The surface this antibody covers is a patch of beta strands, largely hydrophobic, bordered by loops and dotted with acidic side chains. It belongs to the molybdopterin synthase sulfur carrier subunit from Verrucomicrobiae.

Target sequence: MTVRVLFFSVLRDITGCDQTDLSCAPDATLGTLLQQLQDRWPALRDWDPSLLLAIDCDYAQRDAPLHPGCEVAIMPPVQGG

Starting antibody Fv: VH: QVQLQESGPGLVKPSETLSLTCTVSGFSIFDHWHHWVRQAPGKGLEWLGVIFAGIDPSYNTPFTSRLTISVDTSKNQFSLKLSSVTAADTAVYYCARTGQSVMKHWGQGTLVTVSS VL: EIVLTQSPDFQSVTPKEKVTITCRASQSVYTNLHWYQQKPDQSPKLLIKHATTLQSGIPSRFSGSGSGTDFTLTINSLEAEDAATYYCQQVQIESATFGQGTKLEIK

Backbone model:
Amino acid sequence: MTVRVLFFSVLRDITGCDQTDLSCAPDATLGTLLQQLQDRWPALRDWDPSLLLAIDCDYAQRDAPLHPGCEVAIMPPVQGG
Amino acid sequence: QVQLQESGPGLVKPSETLSLTCTVSGFSIFDHWHHWVRQAPGKGLEWLGVIFAGIDPSYNTPFTSRLTISVDTSKNQFSLKLSSVTAADTAVYYCARTGQSVMKHWGQGTLVTVSS
Amino acid sequence: EIVLTQSPDFQSVTPKEKVTITCRASQSVYTNLHWYQQKPDQSPKLLIKHATTLQSGIPSRFSGSGSGTDFTLTINSLEAEDAATYYCQQVQIESATFGQGTKLEIK
Repeated sequence: MTVRVLFFSVLRDITGCDQTDLSCAPDATLGTLLQQLQDRWPALRDWDPSLLLAIDCDYAQRDAPLHPGCEVAIMPPVQGG
Repeated sequence: QVQLQESGPGLVKPSETLSLTCTVSGFSIFDHWHHWVRQAPGKGLEWLGVIFAGIDPSYNTPFTSRLTISVDTSKNQFSLKLSSVTAADTAVYYCARTGQSVMKHWGQGTLVTVSS
Repeated sequence: EIVLTQSPDFQSVTPKEKVTITCRASQSVYTNLHWYQQKPDQSPKLLIKHATTLQSGIPSRFSGSGSGTDFTLTINSLEAEDAATYYCQQVQIESATFGQGTKLEIK
């Protein structure tokens, strides 16, 4: 399945892009996707576990399943909260 | 129980700045995406932009030069400023919040008229 | 940029008839397509989310279908209270787009 990953703020400097499309296994979770991203951009590991993660505008945990065409937001820690 | 309410002047002169505030009650705005949408009289819905606290807002392309969306988490409010307005900016302005990946919660809307 | 095009723009309908409204996306939105009803002087009201899921409290005469680029809203037995304007919408994390609207009125 194909998912769209969005990077925000300082994370864009690490990835060199605002977004990327990724192919995932049909049973992929947010956690397995994050491992794929960290393999491609190792510097992202320095931000884990501080990253904030969302699927389709909702905060999500790493065990959350992905679905075809979903958007995954990868965000740095939010100040003030 | 989430409630959104738009507030601000109902009349704005041409070339001036339209300024609106949306007050959210029942839940914090800190962890959610919030939108501004408008509707000119007799016309369709037009998405203006979105904000999430701590991340720069995103704007609909025609508005990128005139629109500023900001958030004040201490007041549980987010705001819209639209500069250099004309009669074409006369509309009902809605604030809205995504829930479960859709715009589930809407304010009642406030009419802003741009007129001399 | 995703453009949503609805058809028809306007339809005059008879109560008890089946009504079909279509929405076409300029590129695939998968199932991320939602339908709203708006009556005069009211905020939009969510009817169908994610192409096919009926929102709680919405009458079962409303249904949605489609995926990818072609979507349909169906009202199986129109009631007078269903006279309104209907919008399709897609939502992404950093953007949203509405169709131009379809106005239904009673003959």

Residues are numbered sequentially along each chain, without an antibody numbering scheme. Every structure and outcome here is a computed prediction, untested in the lab. Each mutant is built from, and compared with, the best design so far: the working design.

## Heavy-chain G54Q + T98L + light-chain Q92Y

Heavy-chain G54 and T98 graze target V78 and C57, respectively, while light-chain Q92 rests against target E71. Is this mutant a predicted downgrade?

Yes, a downgrade. It has no reliable modelled pose, so the cause is unclear.

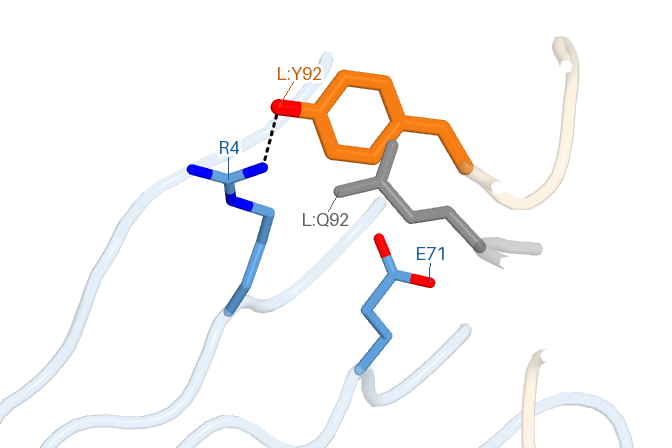
Light-chain Q92Y near target R4 and E71, with the old side chain gray, the new one orange and target residues blue. In every panel, a dashed line is a polar contact in that particular model; a bond that most other predictions lack is treated as absent in the text.

## Heavy-chain I55T + Q100Y + light-chain I93W

Heavy-chain I55 touches target F8 and M75, and heavy-chain Q100 makes a backbone hydrogen bond to target D58. Light-chain I93 nestles among target L6, C57, E71 and A73. Where does this mutant land relative to the working design?

Below it, in the prediction. Threonine may give up hydrophobic contact, but no dependable pose confirms that.

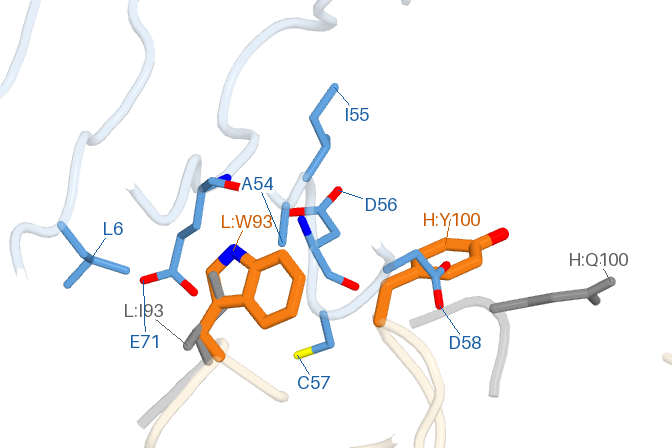
Light-chain I93W + heavy-chain Q100Y, overlaid on the earlier pose, near target L6, C57, D58 and E71.

## Heavy-chain G54T + light-chain Q92E + I93L

Heavy-chain G54 skims target V78, and both light-chain residues, in CDR-L3, contact target E71. How does predicted affinity change?

It falls. The pose is uncertain, though a glutamate beside target E71 could be repelled.

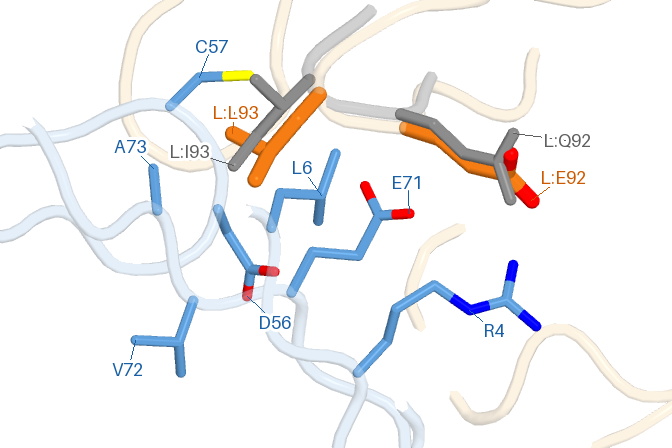
Light-chain Q92E + I93L near target L6, C57, E71 and A73.

## Heavy-chain A53V + T98V

A53 in CDR-H2 only brushes target V78, as T98 in CDR-H3 does target C57. Should we expect a downgrade?

No, a predicted upgrade, and this becomes the working design. Heavy-chain V98 now packs against target C57, while heavy-chain V53 stays marginal and heavy-chain F30 loses contact with target V78. Trading threonine's hydroxyl for a methyl plausibly suits the nonpolar cysteine, although neither substitution is tested alone.

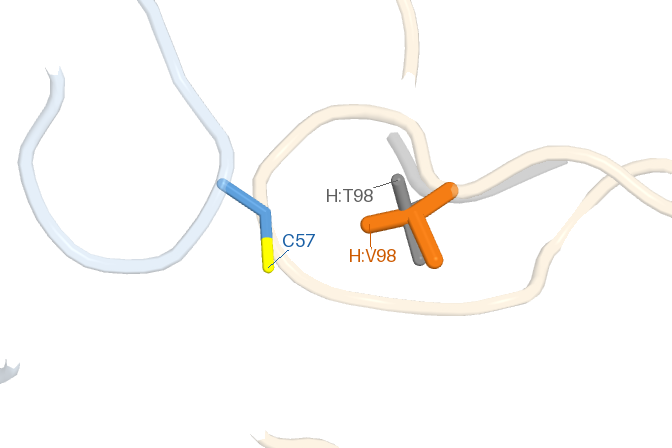
Heavy-chain T98V beside target C57.

## Light-chain N32K

In the working design, N32 of CDR-L1 hardly reaches target G69. Where does the lysine mutant land?

Above the working design in the prediction, so it carries forward. The lysine forms a salt bridge with target D56 and a hydrogen bond to the backbone of target G69. Its length and positive charge probably let it link both loops.

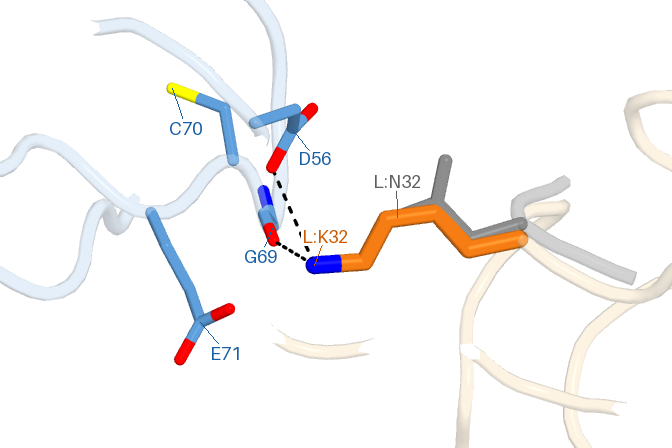
Light-chain N32K with target D56, G69, C70 and E71.

## Light-chain Y30E

Y30, also in CDR-L1, lies against target P68 and G69. What happens to predicted affinity?

It falls sharply. The glutamate packs against only target G69, and light-chain K32 loses its hydrogen bond there. A carboxylate is probably a poor replacement for a ring resting on proline.

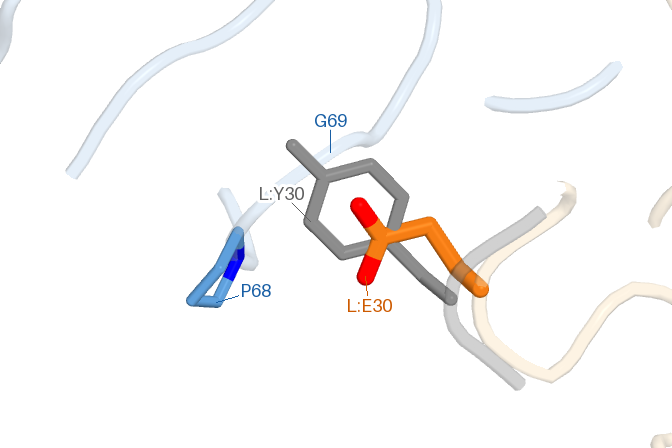
Light-chain Y30E beside target P68 and G69.

## Heavy-chain Q100Y

Q100 in CDR-H3 holds target D58 through a backbone hydrogen bond. Is tyrosine a step down?

Yes, a predicted step down. The bond survives and the tyrosine adds packing against target D58, so the contacts do not explain the loss.

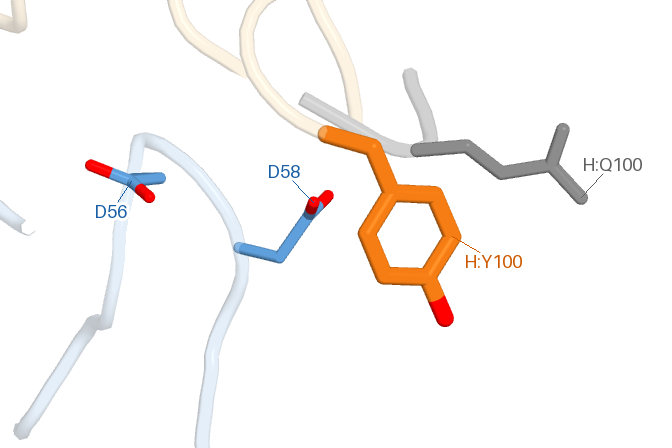
Heavy-chain Q100Y near target D56 and D58.

## Heavy-chain V53Y + light-chain K32S + I93H

Heavy-chain V53 grazes target V78, light-chain K32 links target D56 and G69, and light-chain I93 touches target C57, E71 and A73. Where does this mutant rank?

Far below the working design, by prediction, and without a trustworthy pose. Serine cannot keep the salt bridge, and histidine brings polarity to a largely nonpolar site; either could contribute.

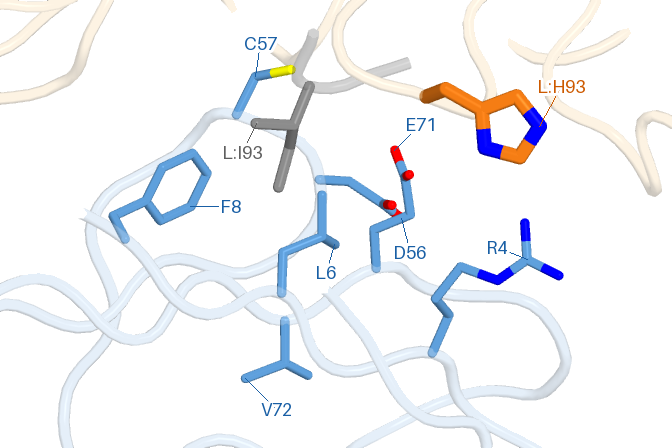
Light-chain I93H, overlaid on the earlier pose, near target L6, C57 and E71.

## Heavy-chain V98I + Q100N + light-chain I93Y

Heavy-chain V98 and light-chain I93 both contact target C57, while heavy-chain Q100 bonds to target D58. How does predicted affinity respond?

It drops steeply. No clear pose emerges, so crowding by two larger side chains around target C57 is only a guess.

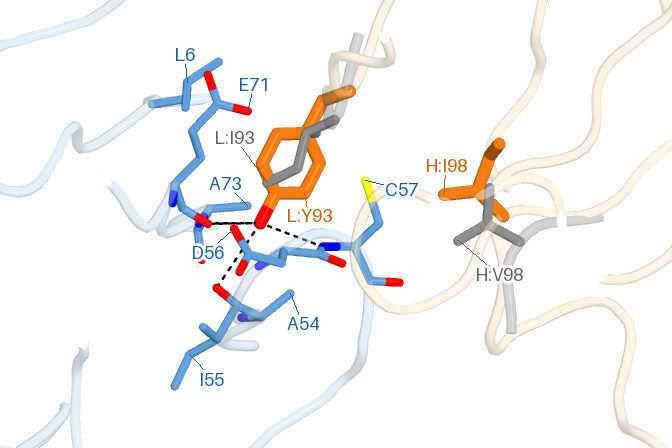
Heavy-chain V98I + light-chain I93Y near target A54, C57, E71 and A73.

## Light-chain Y30D

The tyrosine covers target P68 and G69. Does aspartate count as a downgrade?

Yes, a large predicted one. It scarcely reaches either residue, and CDR-H3 contacts shift around target D56 and D58. As with glutamate, lost packing and added charge near an acidic surface are likely causes.

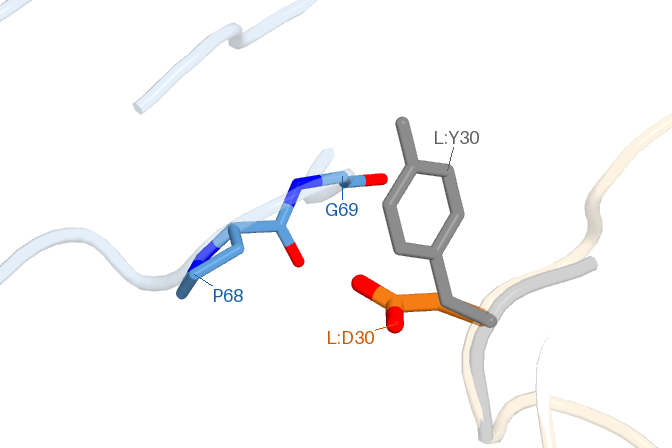
Light-chain Y30D beside target P68 and G69.

## Light-chain I93F

The isoleucine sits against target C57, E71 and A73, with a backbone hydrogen bond to E71. Where does phenylalanine land?

On par in the prediction, so the working design keeps isoleucine. The new residue retains those contacts and adds target L6, A54, I55, D56 and V72, while CDR-H3 trades some contacts for others. The site evidently can hold a ring, but that rearrangement may offset any gain.

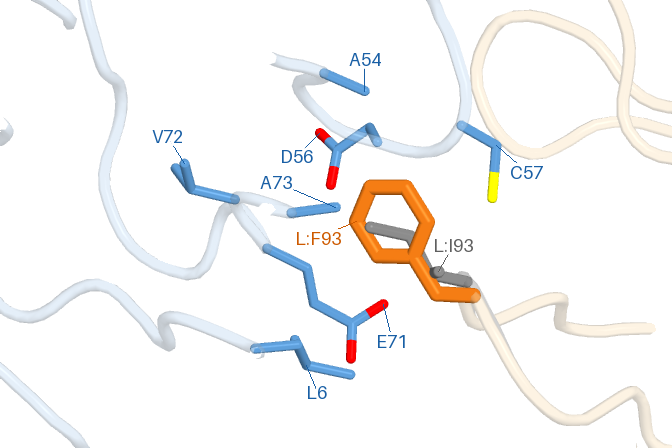
Light-chain I93F among target L6, A54, C57, E71 and A73.

## Heavy-chain G99N + light-chain K32N + I93W

Heavy-chain G99 brushes target D58, light-chain K32 pairs with target D56, and light-chain I93 lies on target C57, E71 and A73. Which way does predicted affinity move?

Sharply down, with no reliable pose. Reversing the helpful lysine substitution probably contributes, and tryptophan may be too bulky.

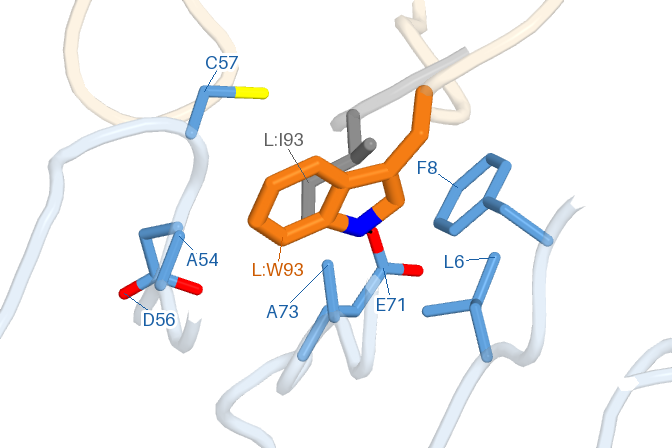
Light-chain I93W near target L6, F8, C57 and E71.

## Heavy-chain V53A + I55L + Q100E

Heavy-chain V53 skims target V78, I55 now packs against just target F8, and Q100 bonds to target D58. Is this combination a downgrade?

No, a predicted upgrade, and all three substitutions carry forward. The leucine spans target F8, M75 and V78, while the alanine and glutamate make only glancing contact. Heavy-chain D31 also gains a hydrogen bond to target Y59. Broader hydrophobic coverage is a plausible reason, though no mutant isolates it.

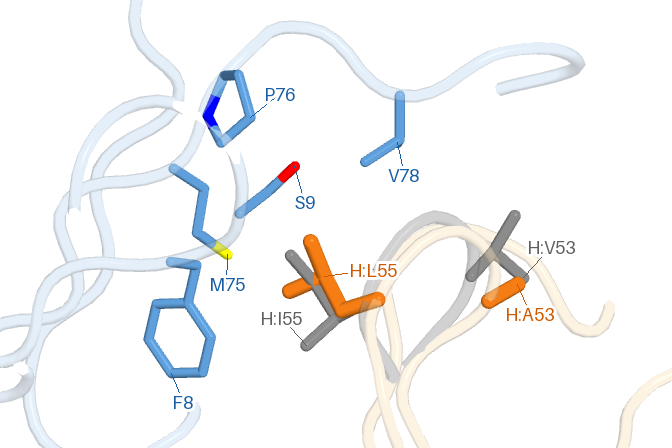
Heavy-chain V53A + I55L near target F8, M75 and V78.

## Heavy-chain D31L + light-chain Y30M + E94L

Heavy-chain D31 touches and hydrogen-bonds to target Y59. Light-chain Y30 covers target P68 and G69, and light-chain E94 contacts target L6 and F8 while forming a salt bridge with target R12. Where does this mutant stand?

Above the working design in the prediction, and it takes over. Heavy-chain L31 packs against target Y59, light-chain M30 against target P68, and light-chain L94 against target L6 and F8. Both polar bonds disappear, and heavy-chain F52 leaves target Y59. Nonpolar side chains may cost less to bury here than carboxylates, but the credit belongs to the set.

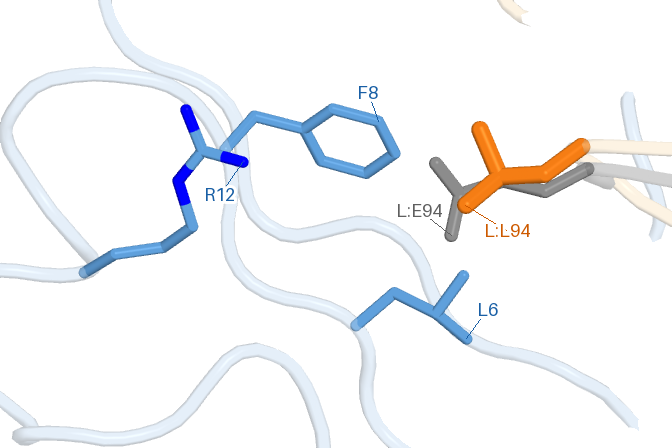
Light-chain E94L with target L6, F8 and R12.

## Heavy-chain L31G + E100H + V102A

Heavy-chain L31 leans on target Y59, E100 now makes a backbone hydrogen bond to target D58, and V102 has no consistent target contact. What becomes of predicted affinity?

It falls a long way. Histidine keeps the bond and alanine still has no steady contact, but glycine nearly loses target Y59. That missing packing is a likely contributor. Heavy-chain S101 also loses packing against target D56, and gains elsewhere, including a salt bridge to target R12, do not compensate.

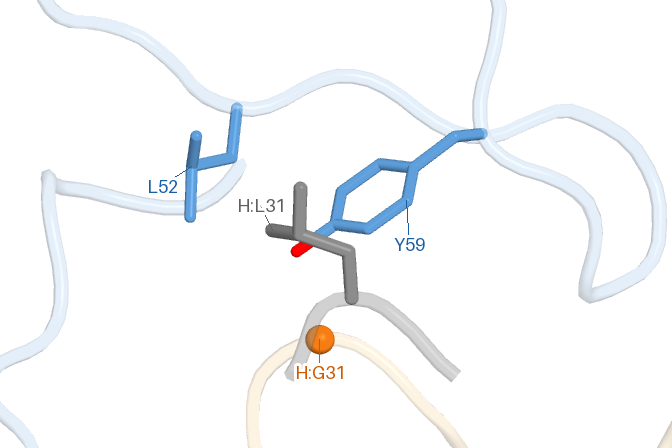
Heavy-chain L31G near target L52 and Y59.

## Heavy-chain W33Y + E100Y

W33 in CDR-H1 covers target A54, C57 and M75, while heavy-chain E100 bonds to target D58. Where does this pair land?

Far below the working design, by prediction. The pose is unresolved. A smaller ring may cover the hydrophobic patch poorly, but tyrosine at heavy-chain position 100 was also unfavorable alone.

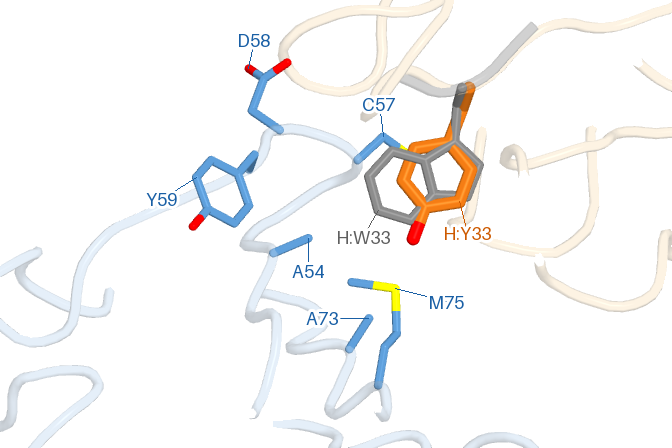
Heavy-chain W33Y near target A54, C57 and M75.

## What this target wants

The best design comes from heavy-chain D31L + light-chain Y30M + E94L. Altogether it carries heavy-chain D31L + I55L + T98V + Q100E and light-chain Y30M + N32K + E94L. It is predicted to be far better than the start, with a confidently modelled interface.

Final sequence: VH: QVQLQESGPGLVKPSETLSLTCTVSGFSIFLHWHHWVRQAPGKGLEWLGVIFAGLDPSYNTPFTSRLTISVDTSKNQFSLKLSSVTAADTAVYYCARVGESVMKHWGQGTLVTVSS VL: EIVLTQSPDFQSVTPKEKVTITCRASQSVMTKLHWYQQKPDQSPKLLIKHATTLQSGIPSRFSGSGSGTDFTLTINSLEAEDAATYYCQQVQILSATFGQGTKLEIK

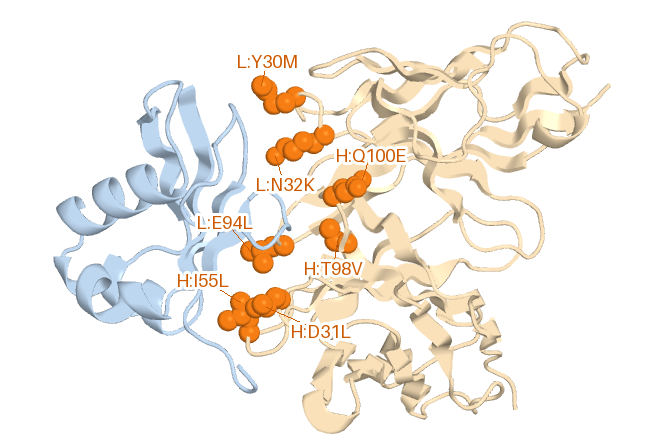
The final complex, with the target pale blue, the binder pale orange and side chains that differ from the start as orange spheres.

The predictions favor broad hydrophobic coverage. Heavy-chain W33, F52, L55 and V98 cover target F8, A54, C57 and M75, while light-chain I93 and L94 extend across target L6, F8 and A73. In the loops, they favor substantial uncharged side chains: heavy-chain F30 on target V78, heavy-chain L31 on target Y59, and methionine or tyrosine at light-chain 30 on target P68. Polar anchors come from light-chain K32, which pairs with target D56, and heavy-chain E100 and S101, which hydrogen-bond to target D58.

They disfavor acids at light-chain 30 and tyrosine at heavy-chain 100. Combined substitutions also suggest caution about shrinking heavy-chain L31 or W33, removing light-chain K32, or replacing light-chain I93, where phenylalanine only breaks even despite its added contacts.